A binder to this site on a heavy metal transporter from the Parcubacteria group had to cover exposed hydrophobic side chains on a helix while accommodating the acidic residues, basic residues and polar loops around them.

Target sequence: METMNITISGMHCASCSRLITMDLEDIGVVVKINEQHNTGEIVFDPGKITREKIFDQIRKTGYEARELVS

Starting antibody Fv: VH: QVQLLESGGKLVKPGGSLRLSCAASGFTISEYAMIWIRQAPGKGLEWISYINHDGSYIIYADSLMGRFTISRDNAKNSLYLQMNSLRTEDTAVYYCARNDIERIPGTDKKANQLHWGQGTLVTVSS VL: DIVMTQSPLSLPVTPGEPASISCRSSQSVLLNDGTTFLEWYLQKPGQSPQLLIYLASYRASGVPDRFSGSGSGTDFTLKISRVEAEDAGVYYCMQSFRFPETFGGGTKVEIK

Predicted structure:
């Protein structure tokens, strides 16, 4: 299991964070979203799903995300 | 059975304060965002405030001009609206609502909907 | 804010006849995945609003099939194929796409 921190642009609605959460759950990914800061913490198994597929799923929901690199 | 029951509405004078309560039953409020919506007599519906599930993110309608404060007490399964500096134009039925998003059976689509309380009447008059 | 405009404001209908209500949004309420965040509510006299239609065209549980919704983007329609006495009330469209959620001004359906 790995943890990835992301920023999510376009979260401007009451449903935005929940929609992203449910769409990631559909591909087996758990996220904790911070609406105030437009960030998310994603926990996933890199042996089962790639970063690219996670970002593709978020993009299909209609939002843009990128990894926060330290 | 999911229910929301507002209370605390009464007659107050302009410039006064009032605290509304919304008691939830049949579900755990801590899992949901909550909204206050009001309706002036003979008028349409106006969204006034939103609070996310843990209270870390709160939004108000600009028309409130900072006079109202939304809060929640998840341990008491309750939502609140503190109203200060009340004006006659604040006269309305006040509804609390649960912000729902549910999967549509047999599809990959998700429904956004509100579950409304019964409303409580606030009258601001001399 | 997204402005929601309903027409007509008042709609007297004879029982058994059809009714049609229009709602227009000032901006698209369509998400990139095709999801349309447009709801229809009915407020019967003395009651809180009740959900009729979600995602522009899906009937909520327990809503009769005489109610149908259509439209996308910015133009939406609610139709009642044969109006019944219990359908009297004020109909509101609501967008849930962007804060703040906003409502149309309402259409009062009166049964003659």
């Amino acid at each position: 299991m790995e943890t990835m921190n992301i920023t999510i642009s376009g979260m401007h609605c009451a449903s935005c964070s929940r929609l992203i959460t449910m769409d990631l759950e559909d591909i087996g990914v758990v996220v904790k979203i911070n609406e105030q800061h437009n960030t998310g913490e994603i926990v996933f198994d890199p042996g089962k799903i790639t970063r690219e597929k996670i970002f593709d799923q978020i993009r299909k929901t209609g939002y843009e995300a990128r990894e926060l690199v330290s | 059975q999911v229910q929301l029951l507002e209370s605390g509405g009464k007659l107050v004078k302009p410039g006064g304060s009032l605290r509304l309560s919304c008691a939830a039953s049949g579900f755990t409020i801590s899992e949901y965002a909550m909204i206050w919506i009001r309706q002036a007599p003979g008028k349409g519906l106006e969204w006034i405030s939103y609070i996310n599930h843990d209270g870390s993110y709160i939004i108000y309608a600009d028309s409130l001009m900072g006079r109202f404060t939304i809060s929640r007490d998840n341990a008491k399964n309750s939502l609140y609206l503190q109203m200060n500096s009340l004006r006659t134009e604040d006269t309305a039925v006040y509804y609390c609502a649960r912000n729902d998003i549910e999967r549509i059976p047999g599809t990959d689509k998700k429904a956004n909907q509100l579950h409304w309380g019964q409303g409580t009447l606030v009258t601001v008059s001399s | 804010d997204i402005v929601m405009t309903q027409s007509p404001l008042s709609l007297p209908v004879t029982p058994g006849e059809p009714a049609s209500i229009s709602c227009r949004s000032s901006q698209s309420v369509l998400l990139n995945d095709g999801t349309t965040f447009l709801e229809w509510y009915l407020q019967k006299p003395g009651q809180s609003p009740q959900l009729l239609i979600y995602l522009a065209s899906y009937r909520a549980s327990g809503v009769p099939d005489r109610f149908s919704g259509s439209g996308s983007g910015t133009d939406f329609t609610l139709k009642i194929s044969r109006v019944e006495a219990e359908d009297a009330g004020v109909y509101y469209c609501m967008q849930s796409f962007r804060f703040p959620e906003t409502f149309g001004g309402g259409t009062k359906v009166e049964i003659k």

All structures and outcomes here were computed, not measured, and real binding may differ. Numbering is sequential along each chain. Each candidate was built on and compared with the template, the best design up to that point.

The first candidate carried heavy-chain Ala33→Ser, at a CDR-H1 position with no stable target contact. The prediction was essentially unchanged. Serine made no steady contact either, and the starting design remained the template.

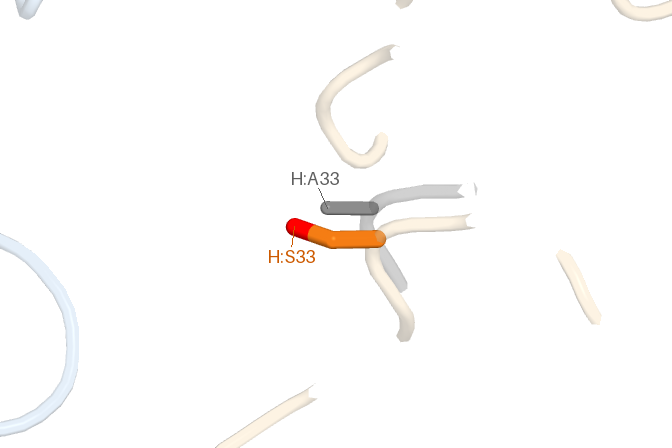
Heavy-chain Ala33→Ser, with the old side chain gray and the new one orange; target residues, blue in close-ups, are too distant to appear. The close-ups each come from a single predicted structure, whose polar contacts are dashed; only those that persist from model to model count as bonds in the text.

Light-chain Thr35→Tyr and Arg98→Gln came together. The CDR-L1 threonine had no lasting contact, while the CDR-L3 arginine lay against target His12. The pair outperformed the template in silico and was carried forward. Tyrosine reached target Leu19, glutamine kept the histidine contact, and light-chain Asn32 gained hydrogen bonds to the backbone of target Lys60 and Thr61. Covering the leucine plausibly helped, though neither substitution was tested alone.

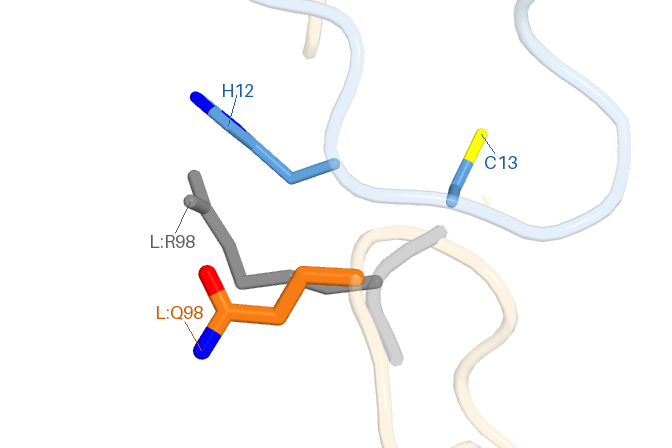
Light-chain Arg98→Gln beside target His12 and Cys13.

Heavy-chain Ile29→Phe altered a CDR-H1 residue outside the interface. It came out level and was not kept; the ring found no target partner.

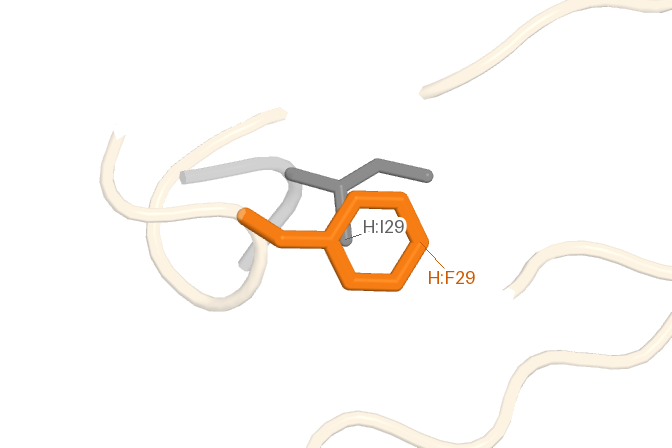
Heavy-chain Ile29→Phe, with no target residue near enough to draw.

Heavy-chain Ile101→Val shortened a CDR-H3 side chain resting on target Ser15, Arg18 and Met22. This was a predicted gain and became the template. Valine touched the same three residues, so the contacts did not explain the result; the smaller group may have fitted the helix more comfortably.

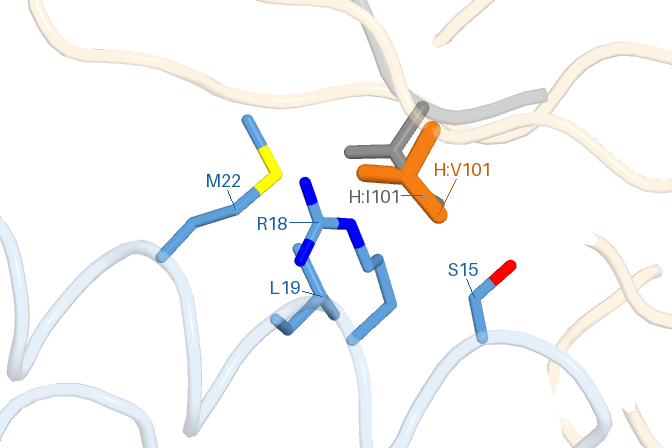
Heavy-chain Ile101→Val against target Ser15, Arg18, Leu19 and Met22.

Heavy-chain Val101→Leu revisited that helix contact, alongside light-chain Phe97→Tyr, where the ring had grazed target His12 and Cys13. The candidate came out behind in the prediction. Tyrosine settled against target His12, and leucine added target Leu19, which light-chain Phe37 stopped touching. The longer side chain may have crowded the helix, but the tyrosine could also have contributed.

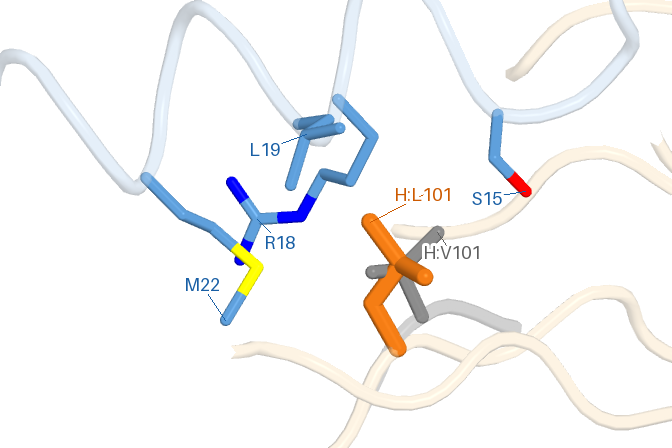
Heavy-chain Val101→Leu against target Ser15, Arg18, Leu19 and Met22.

Heavy-chain Asn112→Tyr was combined with light-chain Leu31→Tyr and Phe99→Leu. On the target, the asparagine had hydrogen-bonded to Ser15, the leucine had touched Gly62 and Tyr63, and the phenylalanine had covered His12, Cys13 and Ala14. The predicted loss was large. Both tyrosines made contact, but the Ser15 bond disappeared, as did the packing of light-chain position 99 against target His12. Light-chain Asn32 and heavy-chain Tyr50 also lost hydrogen bonds, suggesting a disturbance across the site.

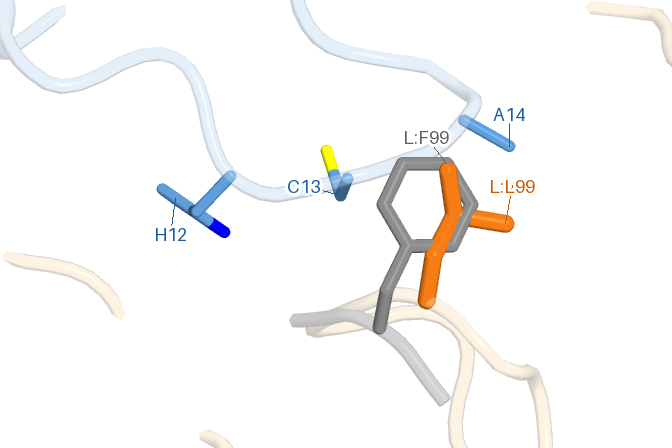
Light-chain Phe99→Leu beside target His12, Cys13 and Ala14.

Another candidate joined heavy-chain His53→Asp to light-chain Gly34→Arg and Ser96→Ile. The histidine had brushed target Glu35 and the serine target Cys13, while the CDR-L1 glycine had no steady partner. It came out ahead in the prediction, and all three substitutions entered the template. Arginine formed a salt bridge with target Asp23 and lay against target Lys60 despite their like charges; the other two new residues made little or no contact. Heavy-chain Asp108 gained a salt bridge to that lysine, although heavy-chain Asn112 lost its bond to target Ser15. Better charge pairing was a likely reason, with no single substitution isolated.

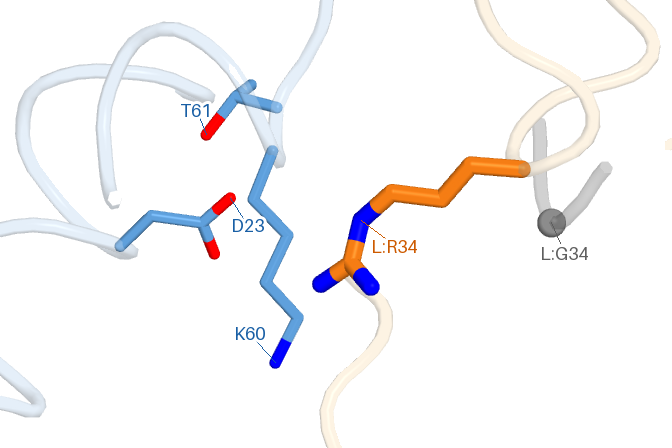
Light-chain Gly34→Arg near target Asp23, Lys60 and Thr61.

Heavy-chain Asn99→Leu, Arg103→Leu and Asp108→Arg all fell in CDR-H3. The asparagine had skimmed target Ala14, the arginine had touched target Met22 and paired with Glu25 and Asp26, and the aspartate had paired with target Lys60. The candidate underperformed badly in silico. It could not be placed reliably on the target, so its contacts were unknown. Removing one paired charge and reversing another probably contributed.

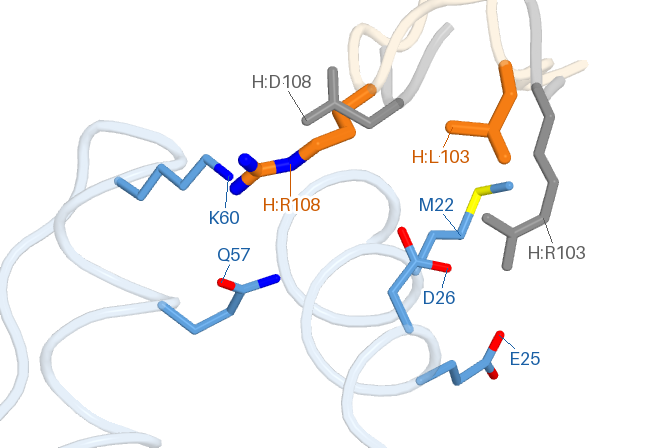
Heavy-chain Asp108→Arg and Arg103→Leu, laid onto the earlier pose near target Met22, Glu25, Asp26 and Lys60.

Heavy-chain Val101→Tyr and light-chain Tyr35→Arg replaced the valine on target Ser15, Arg18 and Met22 and the ring on target Leu19. Together they were expected to hurt greatly. The new tyrosine traded target Met22 for Leu19, and the arginine paired with target Asp23. However, heavy-chain Asp108 lost its salt bridge and light-chain Asn32 its hydrogen bonds, perhaps because added bulk at the helix shifted the loops.

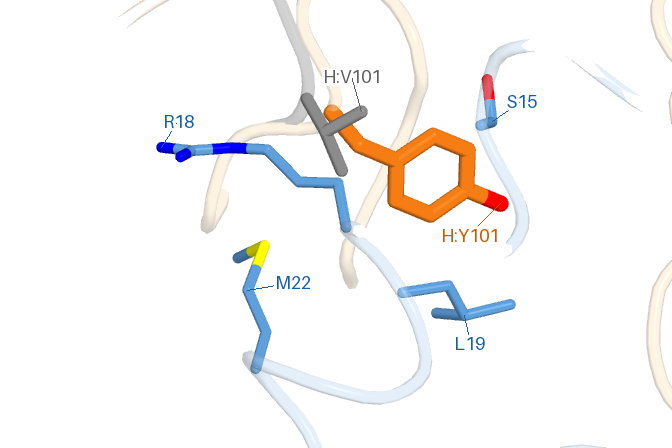
Heavy-chain Val101→Tyr against target Ser15, Arg18, Leu19 and Met22.

Light-chain Leu31→His, Asn32→Pro and Arg34→Gly changed CDR-L1. The old residues had, respectively, touched target Gly62 and Tyr63, bonded to the backbone of target Arg59 and Lys60, and paired with target Asp23. This candidate fell far behind in the prediction. Histidine bonded to the backbone of target Thr61, but proline could not donate the asparagine's hydrogen bonds and glycine offered no charge. The salt bridge of heavy-chain Asp108 also vanished. These polar losses probably outweighed the additions.

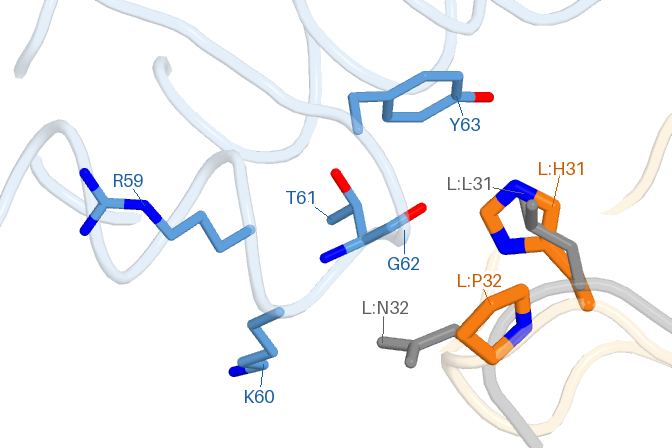
Light-chain Leu31→His and Asn32→Pro along target Arg59 through Tyr63.

Light-chain Phe99→Met, alone, replaced the ring covering target His12, Cys13 and Ala14. It underperformed in silico. Methionine preserved the backbone hydrogen bond to target His12 but no longer packed against that residue. The loss came despite two new heavy-chain hydrogen bonds, suggesting that a flat aromatic face suited the histidine better than a flexible chain.

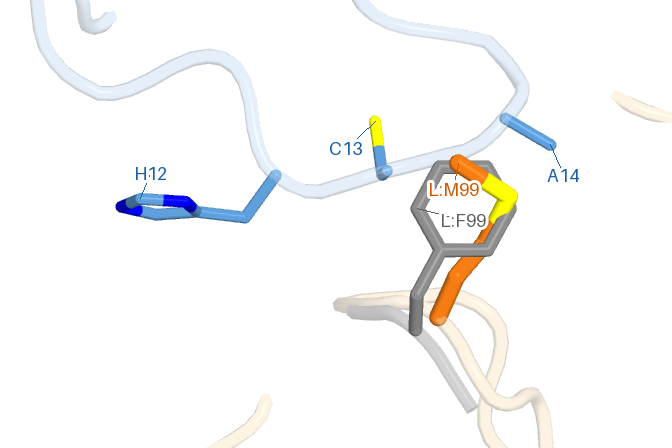
Light-chain Phe99→Met beside target His12, Cys13 and Ala14.

In CDR-L2, light-chain Tyr58→Asn exchanged a residue with no persistent target contact. The prediction hardly moved, asparagine likewise stayed unengaged, and the template stood.

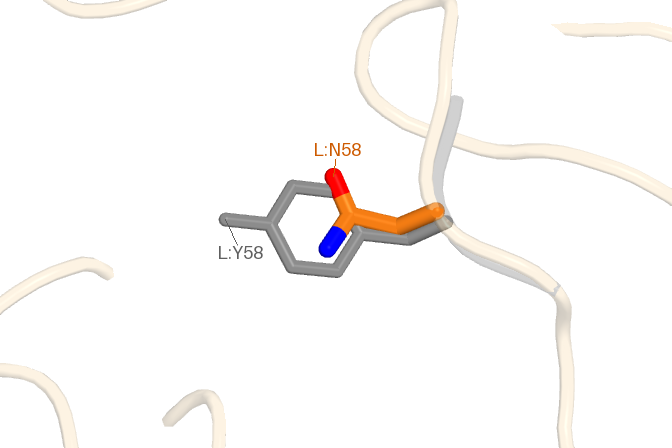
Light-chain Tyr58→Asn, with no target residue in drawing range.

Heavy-chain Leu114→Tyr, at a position without steady contact, accompanied light-chain Leu31→His, where leucine had met target Gly62 and Tyr63. The result was a predicted tie, and neither was kept. Tyrosine only grazed target Ala14, while histidine retained the leucine's contacts and added hydrogen bonds to target Tyr63 and the Thr61 backbone. This tolerance pointed to the proline or glycine as the cause of the earlier CDR-L1 loss.

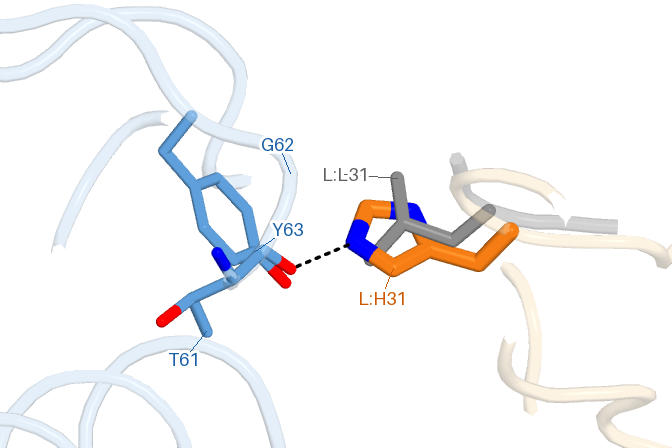
Light-chain Leu31→His near target Thr61, Gly62 and Tyr63.

Heavy-chain Ala33→Ser returned with heavy-chain Ala111→Ile; neither alanine had held a target contact. The pair was expected to hurt. Serine brushed target Ala14 and isoleucine target Leu19, while light-chain Arg34 stopped packing against target Lys60. Since serine alone had been neutral on an earlier template, the bulkier isoleucine was the likelier cause.

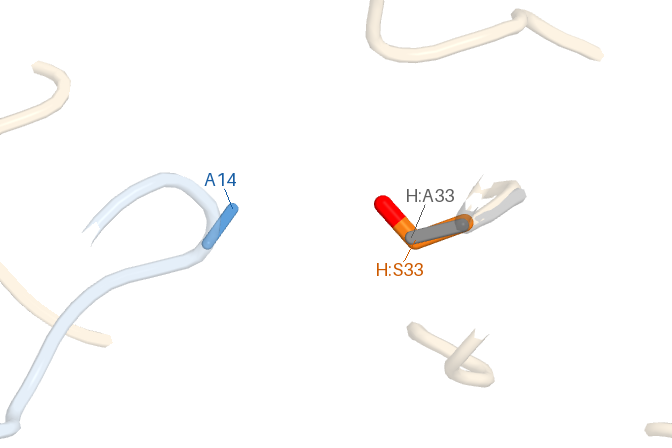
Heavy-chain Ala33→Ser near target Ala14.

Heavy-chain Tyr57→Glu and Val101→Ile were tried with light-chain Arg34→Asn. On the target, the tyrosine had rested on Glu35 and Gln36, the valine on Ser15, Arg18 and Met22, and the arginine had paired with Asp23. A large predicted loss followed. Isoleucine kept the valine's contacts. Glutamate bonded to the target backbone but brought negative charge beside target Glu35, which lost its bonds to heavy-chain Tyr50 and Asn52. The salt bridges of light-chain Arg34 and heavy-chain Asp108 also went. Poorer charge matching seemed responsible, despite a new salt bridge elsewhere.

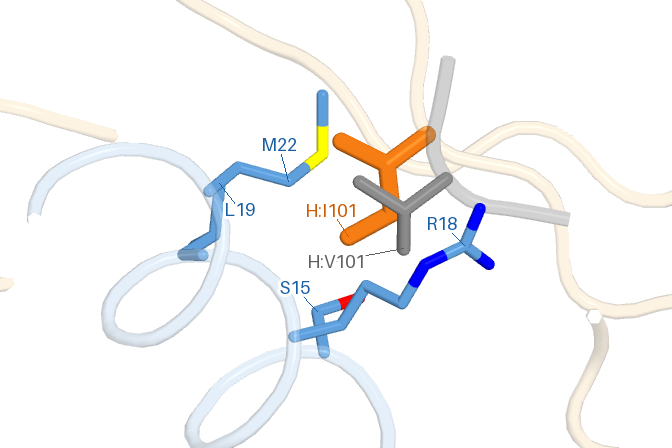
Heavy-chain Val101→Ile against target Ser15, Arg18, Leu19 and Met22.

Heavy-chain Tyr50→Ile came with light-chain Phe97→Met and Phe99→Ala. The tyrosine had touched target Ala14 and bonded to Glu35; the first phenylalanine had grazed the target's His12 loop, and the second had covered it. The candidate came out far behind in the prediction. Isoleucine kept the packing but not the hydrogen bond, methionine remained peripheral, and alanine retained only the backbone bond to target His12. Uncovering that loop probably accounted for part of the loss.

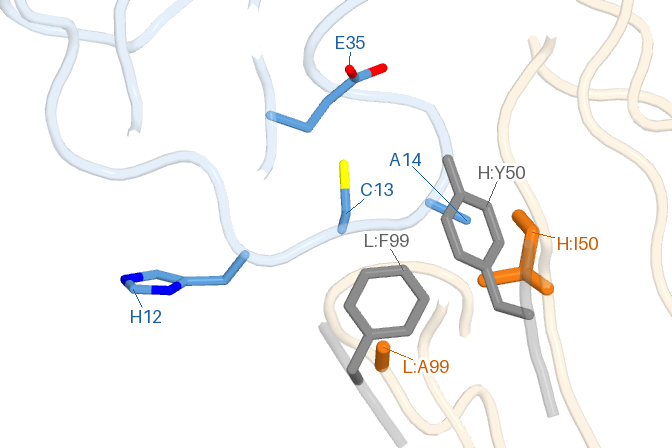
Light-chain Phe99→Ala and heavy-chain Tyr50→Ile near target His12, Cys13, Ala14 and Glu35.

The best design was the seventh candidate, carrying heavy-chain His53→Asp and Ile101→Val with light-chain Gly34→Arg, Thr35→Tyr, Ser96→Ile and Arg98→Gln. It far outperformed the start in silico, with a confidently predicted interface.

Final sequence: VH: QVQLLESGGKLVKPGGSLRLSCAASGFTISEYAMIWIRQAPGKGLEWISYINDDGSYIIYADSLMGRFTISRDNAKNSLYLQMNSLRTEDTAVYYCARNDVERIPGTDKKANQLHWGQGTLVTVSS VL: DIVMTQSPLSLPVTPGEPASISCRSSQSVLLNDRYTFLEWYLQKPGQSPQLLIYLASYRASGVPDRFSGSGSGTDFTLKISRVEAEDAGVYYCMQIFQFPETFGGGTKVEIK

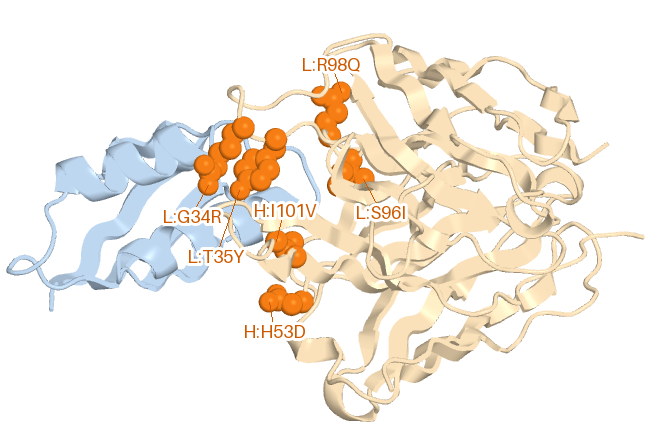
The final complex, with the target pale blue, the binder pale orange and side chains that differ from the start as orange spheres.

The predictions favored a compact hydrophobic residue at heavy-chain position 101, with valine preferred over isoleucine, and an aromatic ring at light-chain position 99 over target His12, Cys13 and Ala14. Single substitutions supported both. The remaining preferences were inferred from combined substitutions and modelled contacts: light-chain Tyr35 and Phe37 covering target Leu19; positive heavy-chain Arg103 and Lys110 and light-chain Arg34 facing the target's Asp23, Glu25 and Asp26 patch; and negative heavy-chain Asp108 facing target Lys60. Hydrogen-bond donors completed the interface, with light-chain Asn32 at the backbone of target Arg59 and Lys60, and heavy-chain Tyr50 and Asn52 at target Glu35. The predictions disfavored candidates that enlarged heavy-chain position 101, removed the ring at light-chain position 99, broke those charge pairs or hydrogen bonds, or put an acid at heavy-chain position 57 beside target Glu35.